The target was an acyl carrier protein from Acidobacteriota.

Target sequence: METCVADDLTQDVIAVIAREQRLPADSISPDATFEELKIDSLDGVNIVFALEEKYNLTIPDEVAREMKSVRQVVDALRKQLSTPSPSPSPASA

Starting minibinder sequence: NNNAEEEEAAEEAEKVEDPYPGLSDAELKVILFYEYMYVMRIVRMKAKMGMYSSERYMRIMRRAMFAMRAMKRGEYRRALRLMRLIMRLV

Co-folded model of the target and the binder:
């Protein structure tokens, strides 16, 4: 499979990482690892918190621990956003 | 000023008993990840509920920054001691 073209979700994730890490967004490849970007595990937690706030969701701690690249973050978010929520779903507006 | 508060926090952290004697750096990094995530989720929840003054919230957040700086220097035990100080403020 060819390298995926960056979509809106991927660009949103890159923007969040760029803000949190004070990096130019255009310097962050969709394939970049956190090791390459010098993002430590606690930096990763803060990125997770920013994403949870942006998308109004909760990322399980074990899922957050396994996020070690931009691609892994995007994949985890896509799954969370496209799967029926396992959390309570009140029908109210 | 942040520099003075960072020195005060470092002095307080040195007084905290080593919470995990005998553990390796790899083990400490895993513990630090889960403790930081757990504690900071509570802090963020309480902050959204208006339960902290601006001053208290900023004190917590600065100590979290000091813990992250310690981790970046490879000082994992210091980072965990700083997390203990944060827990006292939560």
């Amino acid at each position: 499979m060819e390298t995926c073209v960056a979509d809106d979700l991927t660009q949103d994730v890159i923007a969040v990482i760029a803000r949190e890490q004070r990096l130019p967004a255009d310097s962050i490849s969709p394939d970049a690892t956190f090791e390459e970007l010098k993002i430590d595990s606690l930096d990763g937690v803060n990125i997770v918190f920013a994403l949870e706030e942006k998308y109004n969701l909760t990322i399980p701690d074990e899922v957050a621990r396994e996020m070690k690249s931009v691609r892994q973050v995007v994949d985890a978010l896509r799954k969370q956003l496209s799967t029926p929520s396992p959390s309570p779903s009140p029908a109210s507006a | 000023n942040n520099n003075a508060e960072e020195e005060e926090a470092a002095e307080e952290a040195e007084k905290v008993e080593d919470p995990y004697p005998g553990l390796s750096d790899a083990e400490l990094k895993v513990i630090l990840f889960y403790e930081y995530m757990y504690v900071m989720r509570i802090v963020r929840m309480k902050a959204k509920m208006g339960m902290y003054s601006s001053e208290r919230y900023m004190r917590i957040m600065r100590r979290a920054m000091f813990a992250m700086r310690a981790m970046k220097r490879g000082e994992y035990r210091r980072a965990l001691r700083l997390m203990r100080l944060i827990m006292r403020l939560v």

Every structure and binding outcome here came from computation, and none was measured.

## Round 1: K48V and K72Y

We begin with K48V in the binder's second helix and K72Y in its third. The pair scored far below the starting sequence, which remained the working design. The binder's Lys72 had formed salt bridges with the target's Asp40 and Asp43, whereas tyrosine merely rested against Asp40. Binder position 48 lost only a glancing contact with the target's Glu53. Removing a positive charge beside the aspartates was the likelier cause, though neither substitution was tested alone.

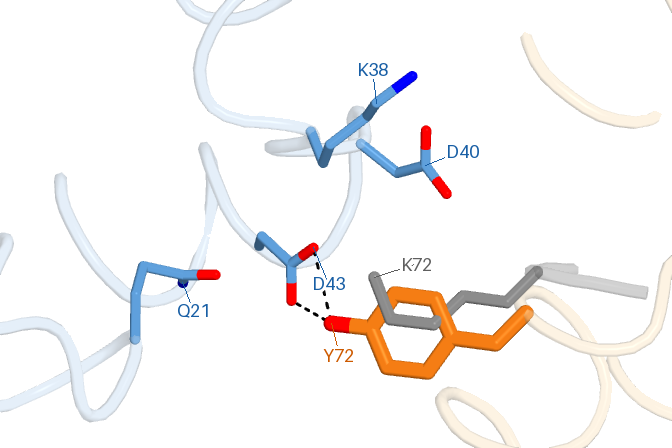
K72Y near the target's Asp40 and Asp43, with the old side chain in gray, the new one in orange and target residues in blue. Here and below, any dashes link polar atoms that lie close in one sampled model; a bond that most other predictions lack is treated as absent in the text.

## Round 2: L32T

Next came L32T, in the second helix, and the modelled interface deteriorated sharply. Leucine had lain against the target's Leu42, while the shorter, more polar threonine found no lasting partner. The binder's Tyr36 also lost its packing with that leucine and its hydrogen bond to the target's Asn46, suggesting that the damage spread along the helix.

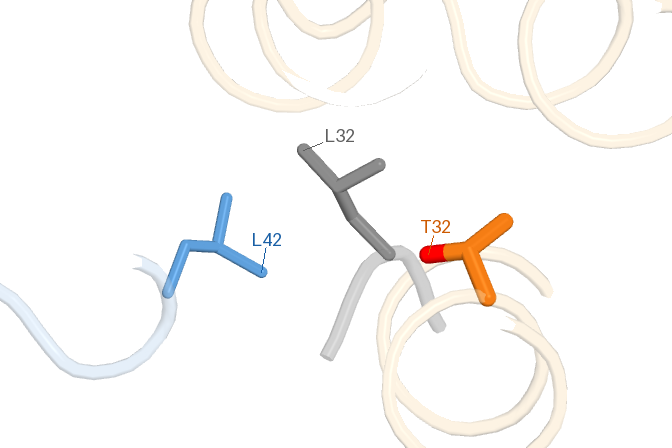
L32T beside the target's Leu42.

## Round 3: K29E and A67T

K29E in the second helix, together with A67T in the third, was predicted to be helpful. The binder's Lys29 had made no stable contact, but glutamate formed a hydrogen bond with the target's Ser41 and a salt bridge with its Arg65. The new Thr67 only grazed the target's Leu42. Placing an acid opposite an arginine plausibly explained the gain, although its share was not isolated. Both substitutions entered the working design.

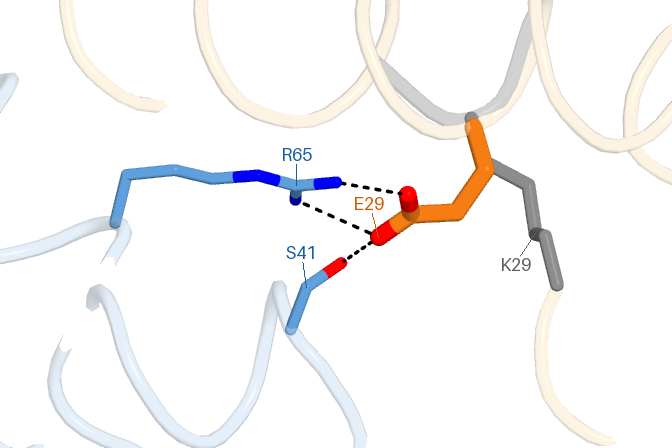
K29E with the target's Ser41 and Arg65.

## Round 4: R41K and M68F

With R41K in the second helix and M68F in the third, the variant was expected to be a much weaker binder. Lysine preserved arginine's salt bridges to the target's Glu52 and Asp61 and its hydrogen bond to the Ile59 backbone, but not its packing against Phe49. Phenylalanine stayed on the target's Leu42 and traded Asp43 for Asn46. Either change could have been responsible, but notice that conserving charge was not enough to protect this variant.

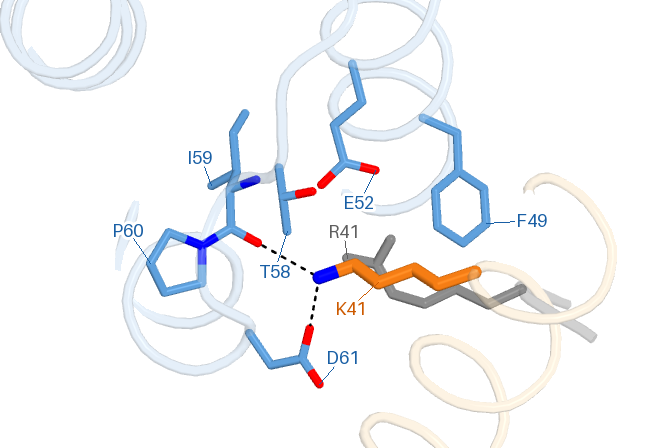
R41K among the target's Phe49, Glu52, Ile59 and Asp61.

## Round 5: L32V

Back at binder position 32, L32V scored far below the working design. Valine hardly reached the target's Leu42, and the binder's Glu29 lost its links to the target's Ser41 and Arg65. Compare this with threonine: valine is nonpolar, yet it also fared badly. Their shared shape, short and branched next to the backbone, probably mattered more than polarity.

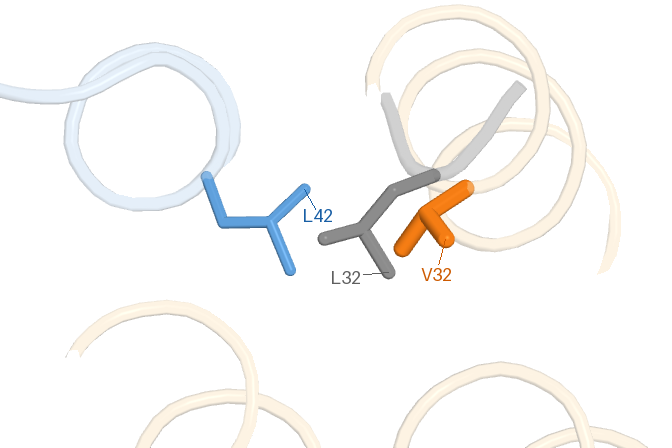
L32V next to the target's Leu42.

## Round 6: Y36D and M68Y

The combination of Y36D and M68Y was predicted to be very harmful. The binder's Tyr36, in the second helix, had covered the target's Leu42 and Val45 and hydrogen-bonded to Asn46, while the binder's Met68 had met the target's Leu42 and Asp43. The variant could not be placed reliably, so its contacts were unknown. A charge facing a nonpolar patch, a bulky ring replacing a flexible chain, or both may have spoiled the fit.

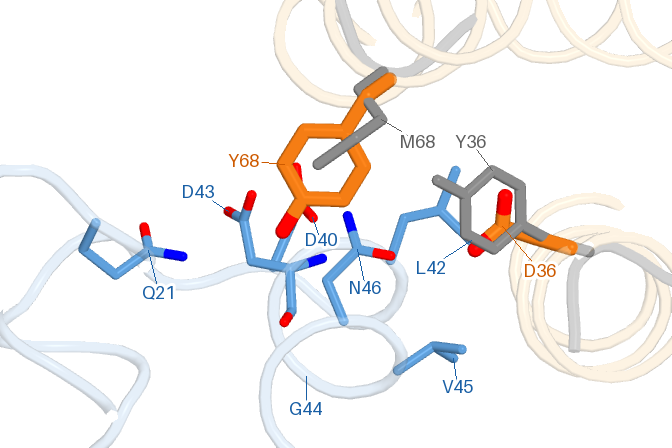
Y36D and M68Y overlaid on the earlier design's pose, near the target's Leu42, Asp43, Val45 and Asn46.

## Round 7: M71F

With M71F, in the third helix, the modelled interface improved. Phenylalanine touched the same target residues as methionine, Asp40 and Leu42. Meanwhile, the binder's Leu32 left the target's Leu42, and the binder's Tyr36 lost its hydrogen bond, so the contacts alone did not explain the gain. Perhaps a broad, rigid ring covered this patch more snugly. Phe71 was carried forward with Glu29 and Thr67.

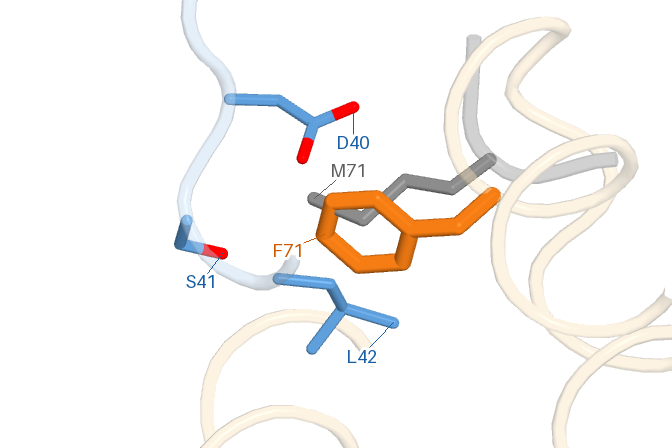
M71F with the target's Asp40, Ser41 and Leu42.

## Round 8: F71Y

F71Y added a hydroxyl to that ring, and the variant scored far below the new working design. Tyrosine still lay against the target's Asp40 and Leu42 and even gained a hydrogen bond to the Ser41 backbone, while the binder's Met68 lost touch with the target's Asn46. Why might an extra bond not help? A hydroxyl must shed water and find room, and here those costs may have exceeded the reward.

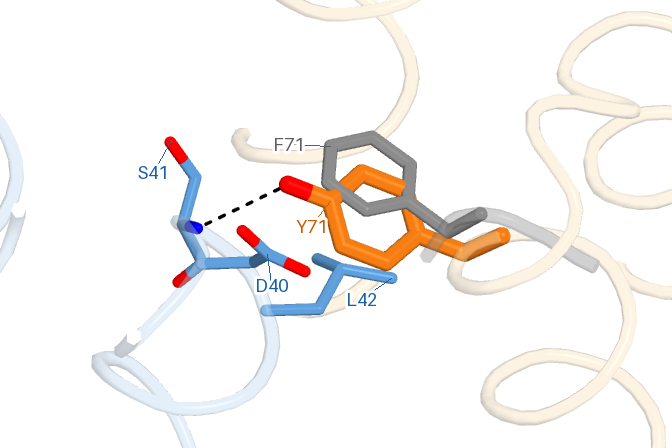
F71Y beside the target's Asp40, Ser41 and Leu42.

## Round 9: F33I

In the second helix, F33I was expected to give a weaker binder. Phenylalanine had spanned the target's Ser41, Val45, Ala64 and Arg65, whereas isoleucine reached only Ser41 and Leu42. Within the binder, Glu29 lost its polar contacts with the target, though Tyr36 regained its hydrogen bond. The ring's reach across the site seemed hard to replace with a smaller hydrophobic group.

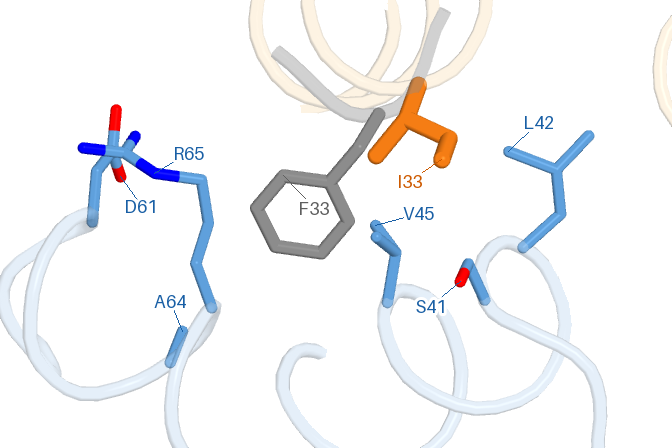
F33I among the target's Ser41, Leu42, Val45, Ala64 and Arg65.

## Round 10: F33Y and R41M

Then came F33Y with R41M, and the modelled interface deteriorated severely. No dependable binding arrangement emerged. Methionine could not supply arginine's salt bridges to the target's Glu52 and Asp61, and tyrosine brought a hydroxyl to a ring that had sat against the target's Val45 and Ala64. Both were plausible liabilities, and this round could not separate them.

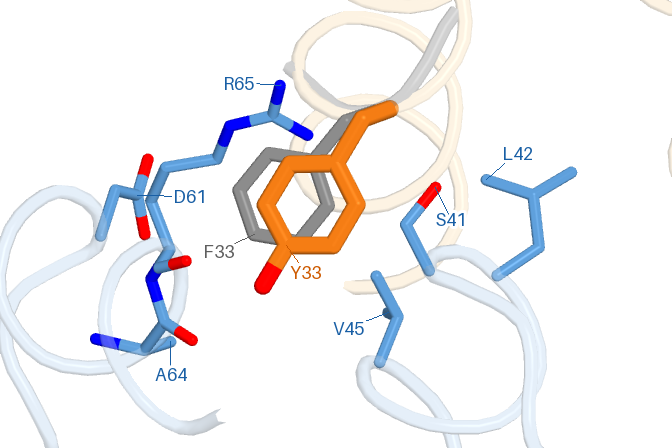
F33Y superimposed on the earlier design's pose, with the target's Ser41, Val45, Ala64 and Arg65.

## Round 11: M68E and F71L

M68E and F71L, both in the third helix, were together predicted to be strongly harmful. The binder's Met68 had touched the target's Leu42, Asp43 and Asn46, but glutamate retained only Leu42. Leucine at binder position 71 held no consistent contact, and the binder's Glu29 lost its partners too. An acid near the target's aspartates may have been repelled, compounding the loss of the ring.

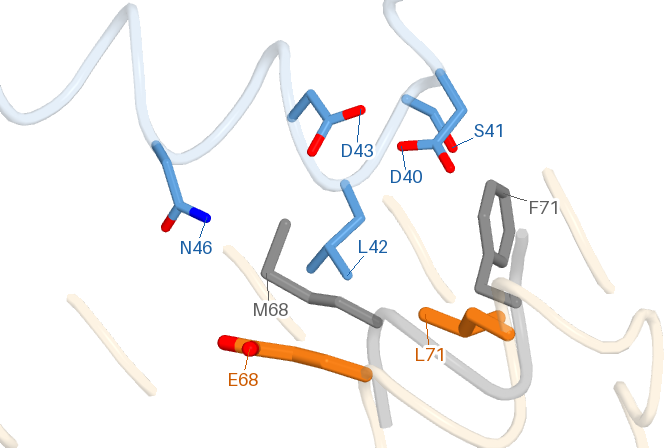
M68E and F71L near the target's Asp40, Leu42, Asp43 and Asn46.

## Round 12: Y36I

On its own, Y36I scored far below the working design. Tyrosine had covered the target's Leu42 and Val45, and isoleucine kept only Leu42. The binder's Phe33 and Met37 also slipped away from the target's Ser41 and Ala64, respectively. Since tyrosine had no hydrogen bond to the target in this working design, its value probably lay in the size and shape of its ring.

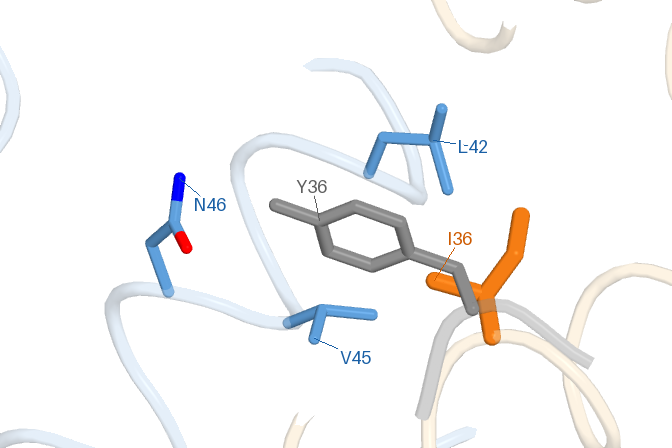
Y36I with the target's Leu42, Val45 and Asn46.

## Round 13: R44I

Further along the second helix, R44I was predicted to be harmless, with essentially no change. Isoleucine preserved the packing against the target's Phe49 but gave up arginine's hydrogen bond to that residue's backbone. New links from the binder's Lys48 to the target's Glu53, and from the binder's Tyr36 to the target's Asn46, may have compensated. With no clear gain, the working design kept Arg44.

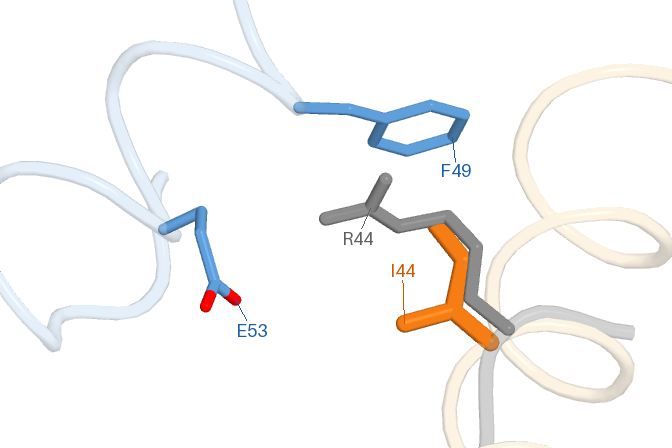
R44I beside the target's Phe49 and Glu53.

## Round 14: R44A and F71L

The variant carrying R44A and F71L was expected to be a far weaker binder. Alanine no longer reached the target's Phe49, and leucine touched the target's Leu42 but not Asp40. Packing therefore thinned at both ends of the site. F71L had now appeared in two poor variants, but always with a companion, so its own cost remained uncertain.

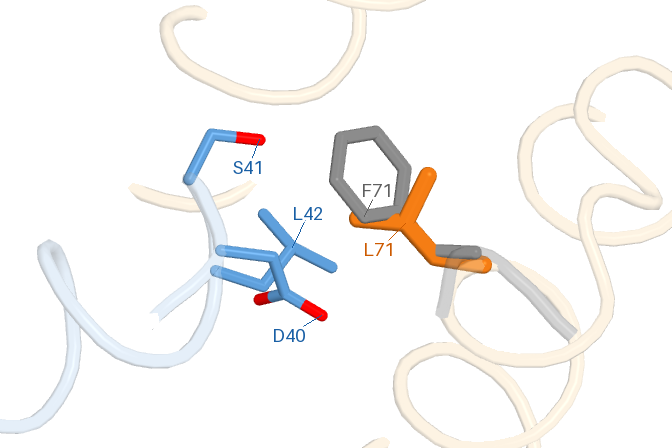
F71L near the target's Asp40, Ser41 and Leu42.

## Round 15: R41S

When R41S was tried alone, the modelled interface deteriorated. Serine still touched the target's Phe49, but the salt bridges to Glu52 and Asp61 and the hydrogen bond to the Ile59 backbone were gone. This acidic part of the target apparently favored a long, positively charged side chain.

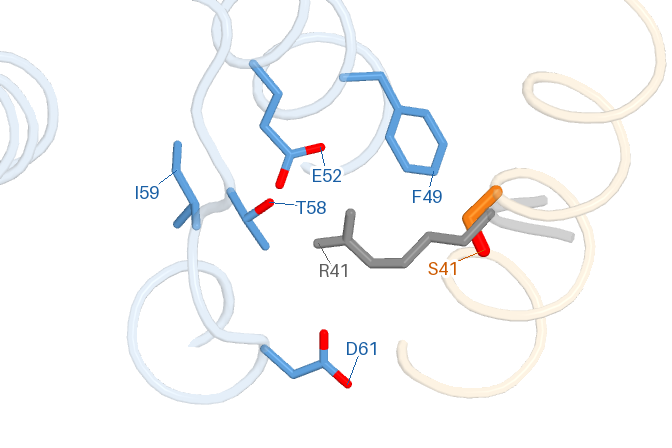
R41S among the target's Phe49, Glu52, Ile59 and Asp61.

## Round 16: M68I

M68I was predicted to be very harmful. Isoleucine stayed on the target's Leu42 but lost Asp43 and Asn46, and the binder's Glu29 gave up its hydrogen bond to the target's Ser41. Methionine and isoleucine are both hydrophobic and similar in volume, so methionine's longer, unbranched shape was probably what suited this spot.

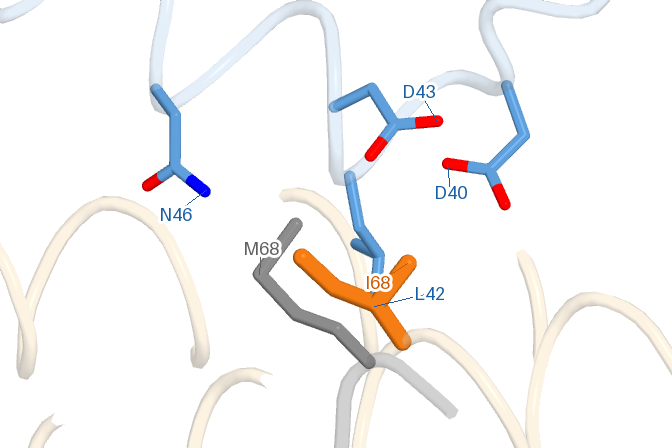
M68I with the target's Leu42, Asp43 and Asn46.

## Round 17: M37P

M37P, in the middle of the second helix, scored far below the working design. Methionine had nestled among the target's Val45, Phe49, Asp61 and Ala64, while the proline variant had no trustworthy placement. Proline lacks both that reach and the backbone hydrogen a helix needs, so it may have distorted the binder's main contact helix.

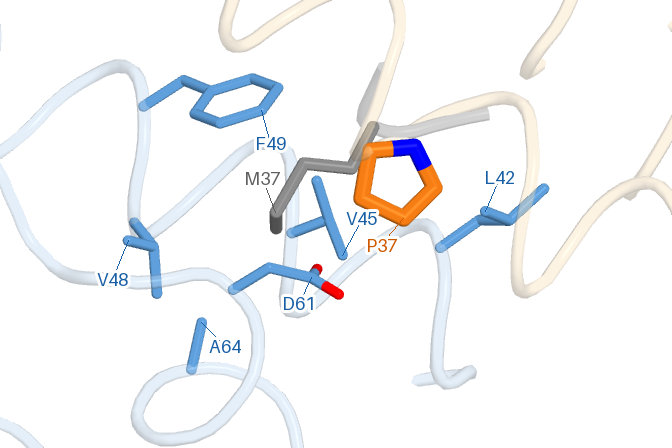
M37P laid onto the earlier design's pose, near the target's Val45, Phe49, Asp61 and Ala64.

## Round 18: R41I

With R41I, the design was expected to be a much weaker binder. No convincing complex was obtained, so there were no new contacts to inspect. Losing arginine's salt bridges was unlikely to be the whole story, because serine had lost them at less cost. A branched, nonpolar group may have been particularly awkward beside the target's Glu52 and Asp61.

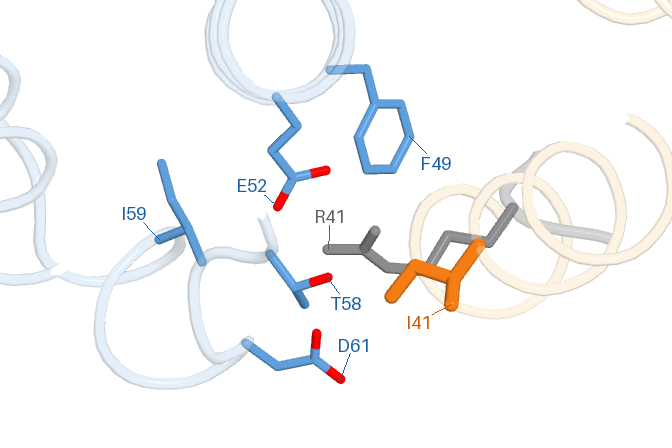
R41I with the target's Phe49, Glu52, Ile59 and Asp61.

## Round 19: M37L

M37L scored about level with the working design. Leucine maintained the contacts with the target's Val45, Phe49 and Asp61, missing only Ala64. Set beside proline, this suggested that the position could accept another sizeable hydrophobic residue if it suited a helix. The working design retained Met37.

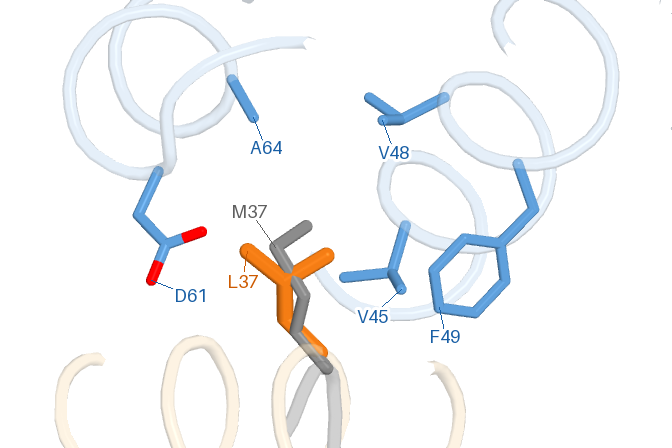
M37L among the target's Val45, Phe49, Asp61 and Ala64.

## What the predictions favored

The best design overall carried K29E, A67T and M71F. It scored far above the start, and its interface was predicted with confidence.

Final sequence: NNNAEEEEAAEEAEKVEDPYPGLSDAELEVILFYEYMYVMRIVRMKAKMGMYSSERYMRIMRRAMFTMRAFKRGEYRRALRLMRLIMRLV

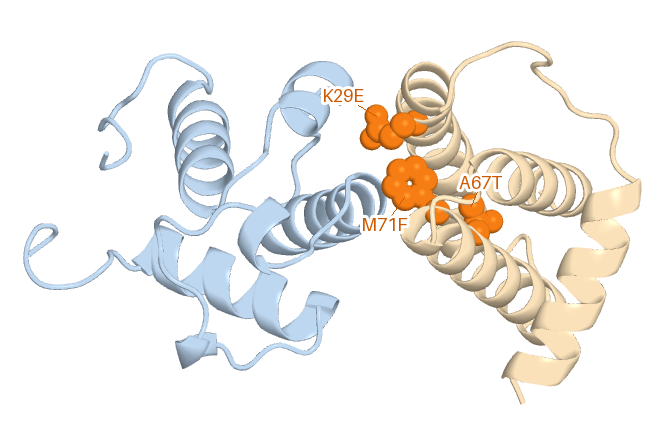
The whole final complex, with the target in pale blue, the binder in pale orange and side chains that differ from the start as orange spheres.

So what did this target want? The predictions favored close hydrophobic coverage of its Leu42, Val45 and Phe49. On the binder, that meant aromatic rings at Phe33, Tyr36 and Phe71, a flexible methionine at 68, and methionine or leucine at 37. Position 44 could meet the target's Phe49 with arginine or isoleucine. The binder's Tyr34 and Met40 also lined the interface but were never varied.

Around that core, the predictions favored complementary charges. The binder's Arg41 faced the target's Glu52 and Asp61, its Lys72 faced the target's Asp40 and Asp43, and its Glu29 faced the target's Arg65. The evidence was firmest for Arg41, since the other two were changed only in pairs.

As for what to avoid in the binder, the predictions went against threonine or valine at 32, isoleucine at 33, 36, 41 or 68, serine at 41, proline at 37 and tyrosine at 71. Acids at 36 and 68 were suspect too, though never isolated. Matching the target's chemistry was only part of the task, because the favored side chains also had the reach and shape to fit it.